User: The target is a disease resistance protein from Lamiales, possibly just one domain of it: MNLLGRLQKLPEIDHFPPNIKVLTLSVSQLDEDPMPVLGQLQNLTVLRLLANSYLGEKIVCPPGTFEGLEVLKLWMLKDLKNWELEEGAMKKLKELNIRCCSKLENIPNRLLEQGTFKDLTLTNMPEKFKQTVEMNNPRKVSITVKDYKFTPLPWEQADGTQNGTA

My starting design is an 81-residue minibinder: NLESYYDPDDDFFGLIKKFNDPNGEKVEGTAFTYRDDDIYTLITSEISKSTSIAKQYTATSKAELIKLLKKAAEEFLKLVQ

Backbone model:
């Protein structure tokens, strides 16, 4: 299910299909933290919060929410600073992908300590954020770091030109 | 001031241009892509405090997607500061 375009508020939980497994929000421009509502979707396995889906500075996952969530993508959430997980939230999360969240300060430490959590991908994240995550990684969760440079013609990179070193 | 980005692992393209509208209000133009199976999705938007425009396009090939991206980039370059 893809929600595109401006929403002042998420629909109430009973407006969502109860069996929804994959949800993507893009450009919804939510002012309120969506996680308390979305976390009640018991069959949700993949959540993508893409560019301008949420404009706030903080998300909080209440206790026991996102019971079945396995994959989370946080892309281009330009004002997000803090993300908190309360007891038992996202207990099955396996994969986290964070891209271009330039103000995000940390990841909830419980995820890095959680035995189910396998893969963290950080793309174009600030150096301080990457250092903080690595310092708090006692279980040595696999971290993939990607830092792509901007170009004026990104479609040239798609043709493989970025590998043109002789 | 047009910023661009490509991530081949996710077939992700990103374009960002920041400008001011005639009233001095800050506007952010964005374009980004994602892929599900054989279908590429392009999302373009223009967002300010007072306005929000979002459009969705689909492509069934990378070449078609790149053509849509080039058009979006040309439109962003025409926007006046």

How does it sit?

Advisor: The structures and outcomes here all come from prediction, with nothing measured in a lab. The binder lays five strands against the target. Its first strand runs along the target's Tyr148 to Thr151, and its aspartates 7, 9 and 10 pair with the target's Arg99 or Lys146. Binder Phe12, Phe32 and Tyr34 cover a patch around the target's Leu50 and Trp75, later strands reach Leu4 and Val27, and the binder's helix rests on Trp155.

User: Should Y5F/E28D/D36E/S52D go into the affinity-maturation round?

Advisor: No, it is predicted to undermine binding. In the starting design, our reference, Tyr5 lies against the target's Tyr148 and Phe150, Glu28 and Asp36 form salt bridges with Lys78 and Arg48, and Ser52 touches Arg6 and hydrogen-bonds to Gln29. The mutant has no reliable placement on the target, so I can't single out a cause.

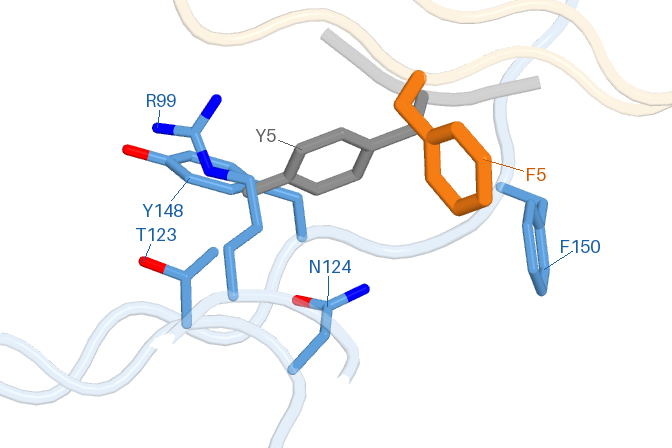
Y5F near the target's Tyr148 and Phe150, with the old side chain gray, the new one orange and target residues blue. Throughout, dashed lines are the polar contacts of just the one model drawn; the text follows the consensus of the predictions, so the two can differ.

User: Is F12L/D36N/S52A/K55A an upgrade?

Advisor: No, it is a large predicted downgrade. The mutations remove the ring that meets the target's Trp75 and Arg99, the charge facing Arg48, the hydroxyl that bonds to Gln29 and a lysine that only grazes Leu4. Again the docking is too uncertain to read new contacts or assign blame.

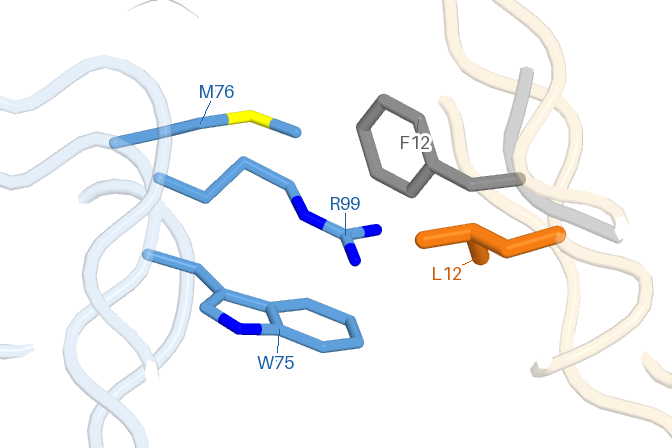
F12L beside the target's Trp75, Met76 and Arg99.

User: Is S4G something I'd regret ordering, binding-wise?

Advisor: No, predicted binding improves greatly. Ser4, in the binder's first strand, hydrogen-bonds to the backbone of the target's Thr151, and Gly4 makes a backbone-to-backbone bond there. Binder Tyr5 also gains contact with Arg99 and Cys100, and Phe13 with Trp155. Dropping the side chain probably lets the strand settle closer. This design becomes the reference.

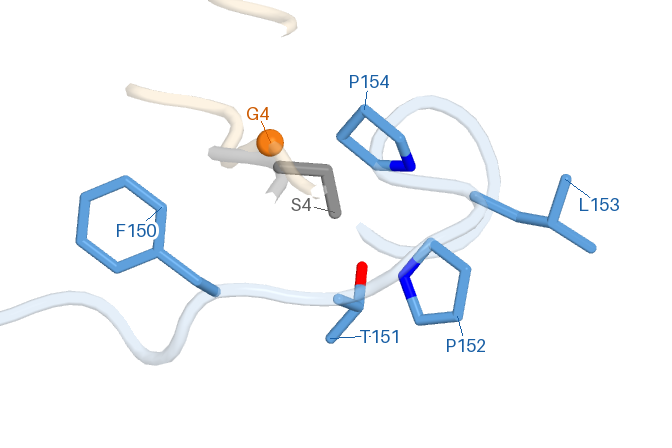
S4G alongside the target's Phe150 to Pro154.

User: Evaluate D9N: better binder, worse binder, or equivalent?

Advisor: A much worse binder, by prediction. Asp9, in the loop after the first strand, forms a salt bridge with the target's Lys146, which neutral Asn9 hardly reaches. Binder Pro8 also leaves Tyr148, and Phe12 leaves Met76. Fresh contacts elsewhere, such as binder Ile16 on Met76, don't compensate, suggesting that the charge holds this loop in place.

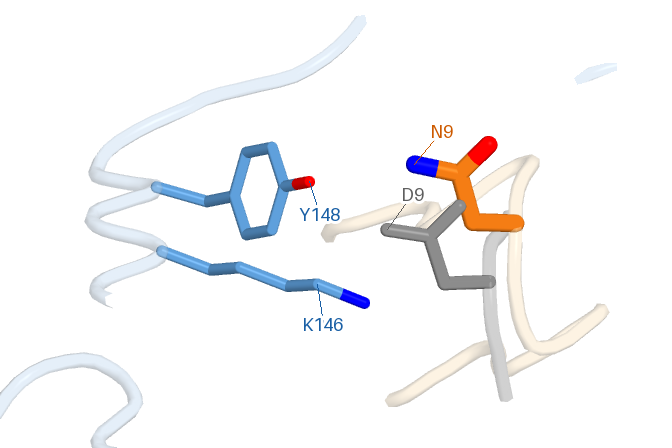
D9N near the target's Lys146 and Tyr148.

User: Does F12H belong in the affinity-maturation round?

Advisor: No, it is expected to weaken binding severely. Phe12, on the second strand, nestles against the target's Trp75, Met76 and Arg99. His12 keeps Trp75 and Arg99 but loses Met76. The smaller, more polar ring probably suits this largely greasy patch less well.

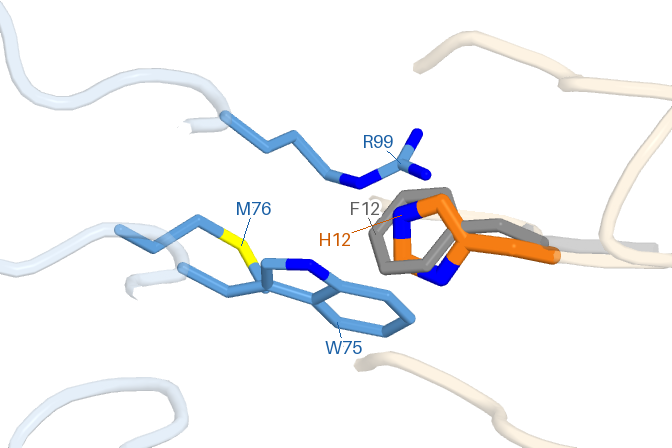
F12H against the target's Trp75, Met76 and Arg99.

User: Would Y34F be an upgrade?

Advisor: No, a steep downgrade in predicted binding. On the third strand, either ring contacts the target's Thr24, Leu50 and Trp75, but only tyrosine has the hydroxyl to hydrogen-bond with Asn2. Distant contacts go too, including binder Tyr6 with Gln157 and Leu15 with Pro154, so that bond may help align the whole sheet.

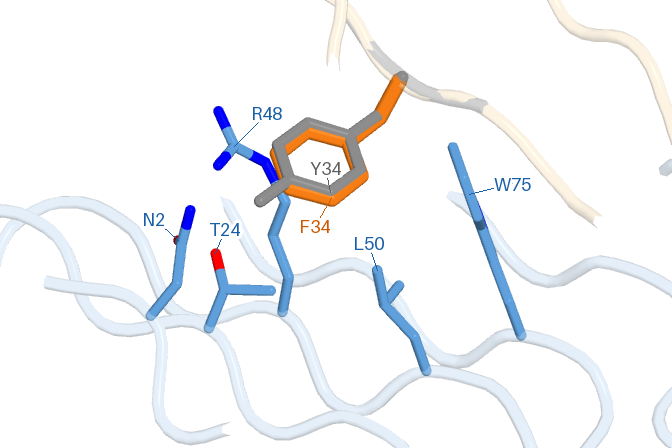
Y34F among the target's Asn2, Thr24, Leu50 and Trp75.

User: Would I regret ordering E3K?

Advisor: No, it improves predicted binding. Glu3 and Lys3 both lean on the target's Phe150 from the first strand, while binder Tyr5 loses its packing against Arg99 and Phe13 against Pro154. The contacts don't explain the gain, though a positive side chain may be more comfortable beside an aromatic ring. The reference now carries S4G and E3K.

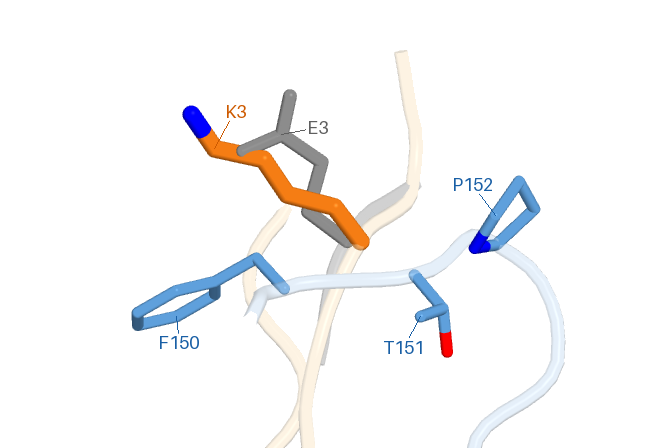
E3K beside the target's Phe150, Thr151 and Pro152.

User: How does T51E compare: better, worse or equivalent?

Advisor: About equivalent in the predictions. Position 51 is in a binder loop, and neither threonine nor glutamate makes a lasting contact with the target, so the added charge presumably has little to act on. The reference keeps Thr51.

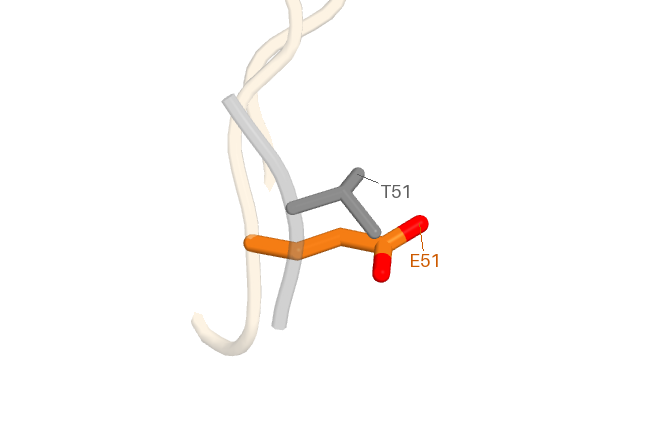
T51E, with no target residue close enough to be drawn.

User: Should I take Y5N into affinity maturation?

Advisor: No, predicted binding falls sharply. In the reference, Tyr5 hydrogen-bonds to the target's Arg99 and fits against Cys100, Tyr148 and Phe150. The short Asn5 only skims Tyr148, Lys149 and Phe150. The binder shifts, and its Asp11 finds the target's Lys73 while its Asp7 loses the salt bridge to Arg99. The large ring seems to anchor this strand.

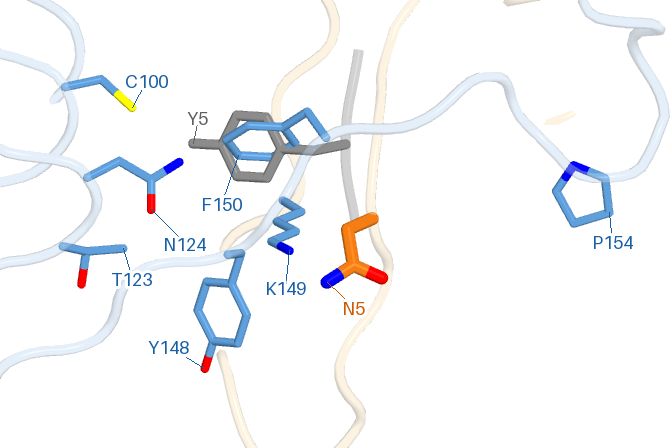
Y5N near the target's Cys100, Tyr148, Lys149 and Phe150.

User: Is K3R an upgrade?

Advisor: No, more of a sidegrade, with predicted binding about the same. Arg3 rests on the target's Phe150 just as Lys3 does. Both are long and positive, which fits the idea that charge matters more here than exact shape. Lys3 stays.

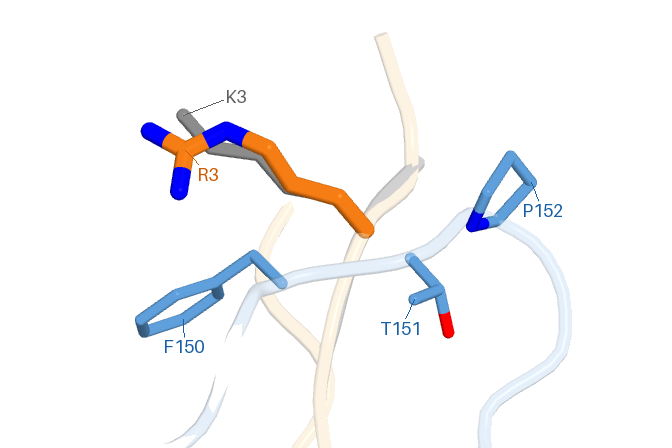
K3R beside the target's Phe150, Thr151 and Pro152.

User: Is Y5R an order I'd regret?

Advisor: Probably, since modelled binding gets far worse. Arg5 retains the target's Phe150 but gives up tyrosine's contacts with Arg99, Cys100 and Tyr148. Binder Asp7 also loses Lys146, and a new hydrogen bond from binder Gln56 to Asn2 doesn't rescue the design. With asparagine faring badly too, the site appears to need tyrosine's shape and chemistry, beyond length or polarity alone.

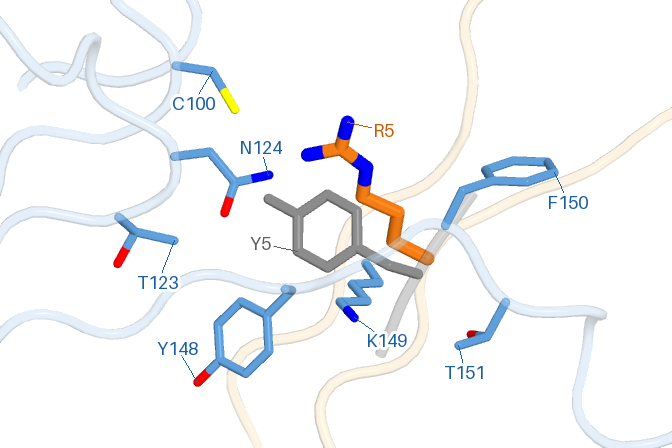
Y5R near the target's Cys100, Tyr148 and Phe150.

User: Evaluate F13L: better, worse or equivalent?

Advisor: Far worse, according to the predictions. Phe13 reaches from the second strand to the target's Trp155 and Ala158, whereas Leu13 holds no consistent contact. Binder Tyr6 also loses Ala158, and Leu15 loses Pro154. Leucine is hydrophobic but probably lacks the reach and flat face needed to hold this short target helix.

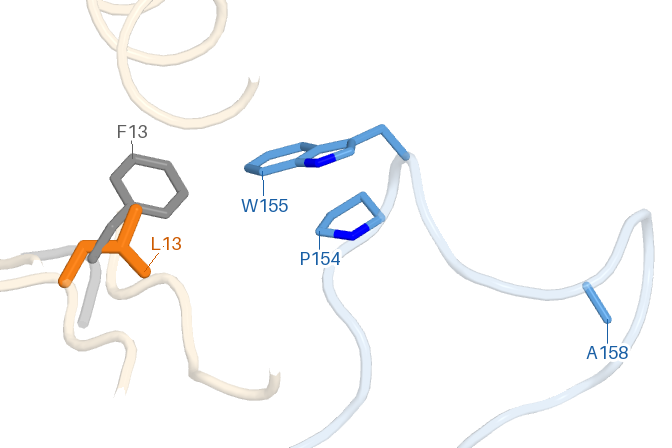
F13L facing the target's Pro154, Trp155 and Ala158.

User: Should G4I go into the affinity-maturation round?

Advisor: No, it is computed to undermine binding badly. Ile4 touches the target's Leu153 but forfeits glycine's backbone bond with Thr151. Along the same stretch, binder Tyr5 loses its bond to Arg99, Tyr6 leaves Ala158 and Pro8 leaves Tyr148. Since glycine also beats serine, the likely explanation is too little room for a side chain.

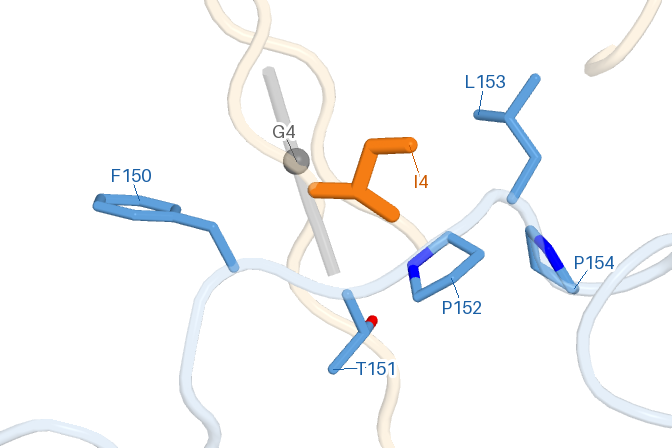
G4I alongside the target's Thr151 and Leu153.

User: Does G14L/T30M/R35K/V80G count as an upgrade?

Advisor: Yes, a predicted upgrade. On the second strand, Gly14 only brushes the target's Pro154, while Leu14 reaches Met76 and Phe150. On the third, Met30 meets Ala51, where Thr30 has no regular partner. Positions 35 and 80 make no lasting target contact before or after. Binder Tyr5 gains Asn124, though Asp10 loses its bond to Asn97 and Glu28 its salt bridge to Lys78. Extra hydrophobic packing is a plausible cause, but no mutation is tested alone. All four join the reference.

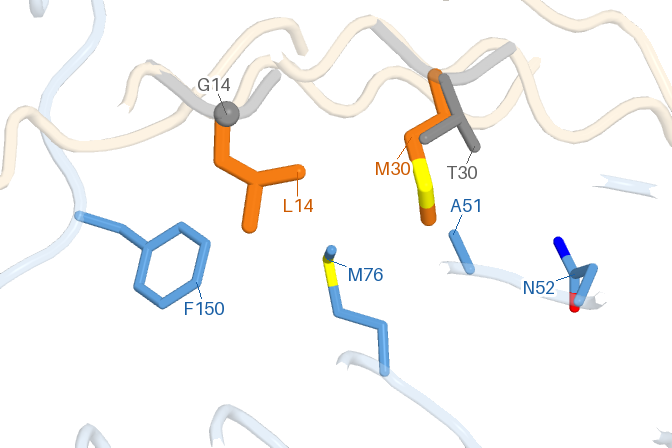
G14L and T30M near the target's Ala51, Met76 and Phe150.

User: Binding-wise, would I regret D10N?

Advisor: Probably, as predicted binding drops a long way. From the binder's acidic loop, Asp10 forms salt bridges with the target's Arg99 and Lys146, while Asn10 keeps only a faint touch on Lys146. Binder Tyr5 also loses Arg99, Cys100 and Asn124. As at position 9, a similar shape seems no substitute for negative charge.

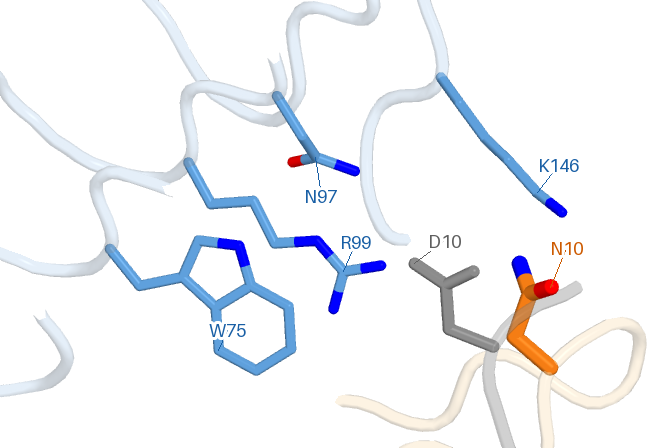
D10N near the target's Arg99 and Lys146.

User: Is P8V a better binder, a worse one, or equivalent?

Advisor: A much worse one, as modelled. Pro8 sits against the target's Tyr148, and Val8 fails to maintain any target contact. Binder Tyr5 again parts from Arg99, Cys100 and Asn124. Proline restricts the backbone, so it may both shape the acidic loop and supply a surface for the target's ring.

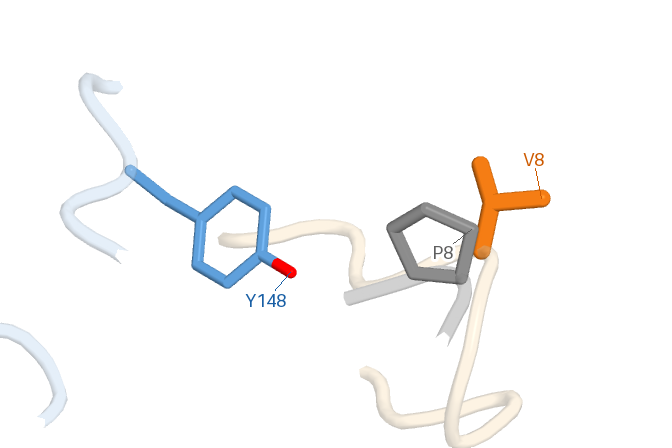
P8V beside the target's Tyr148.

User: Which design is best overall?

Advisor: The one carrying E3K/S4G/G14L/T30M/R35K/V80G, which has a confidently modelled interface and is predicted to bind far better than the start: NLKGYYDPDDDFFLLIKKFNDPNGEKVEGMAFTYKDDDIYTLITSEISKSTSIAKQYTATSKAELIKLLKKAAEEFLKLGQ

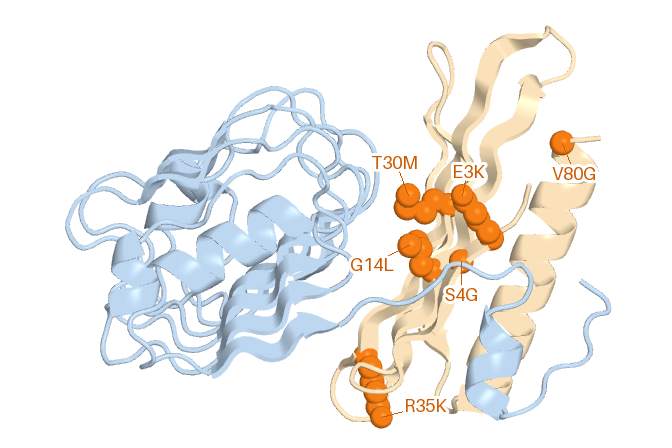
The whole final complex, with the target pale blue, the binder pale orange and side chains that differ from the start as orange spheres.

User: What does this target want from a binder?

Advisor: The predictions favor a close-fitting first strand, with Lys or Arg at binder position 3 against the target's Phe150, Gly4 bonding to the Thr151 backbone, and Tyr5 spanning Arg99, Tyr148 and Phe150. In the following loop they favor Pro8 on Tyr148 and negative charges at 9 and 10, facing the basic patch of Arg99 and Lys146.

They also favor large aromatics on the sheet: Phe12 on the target's Trp75 and Met76, Phe13 on Trp155, and Tyr34 with its hydroxyl reaching Asn2. Hydrophobic side chains at binder positions 14 and 30 look useful, though only as part of a group, and position 51 tolerates threonine or glutamate.

For predicted binding, avoid bulk at position 4, asparagine or arginine at 5, valine at 8, neutralizing 9 or 10, shrinking 12 or 13, and removing the hydroxyl at 34.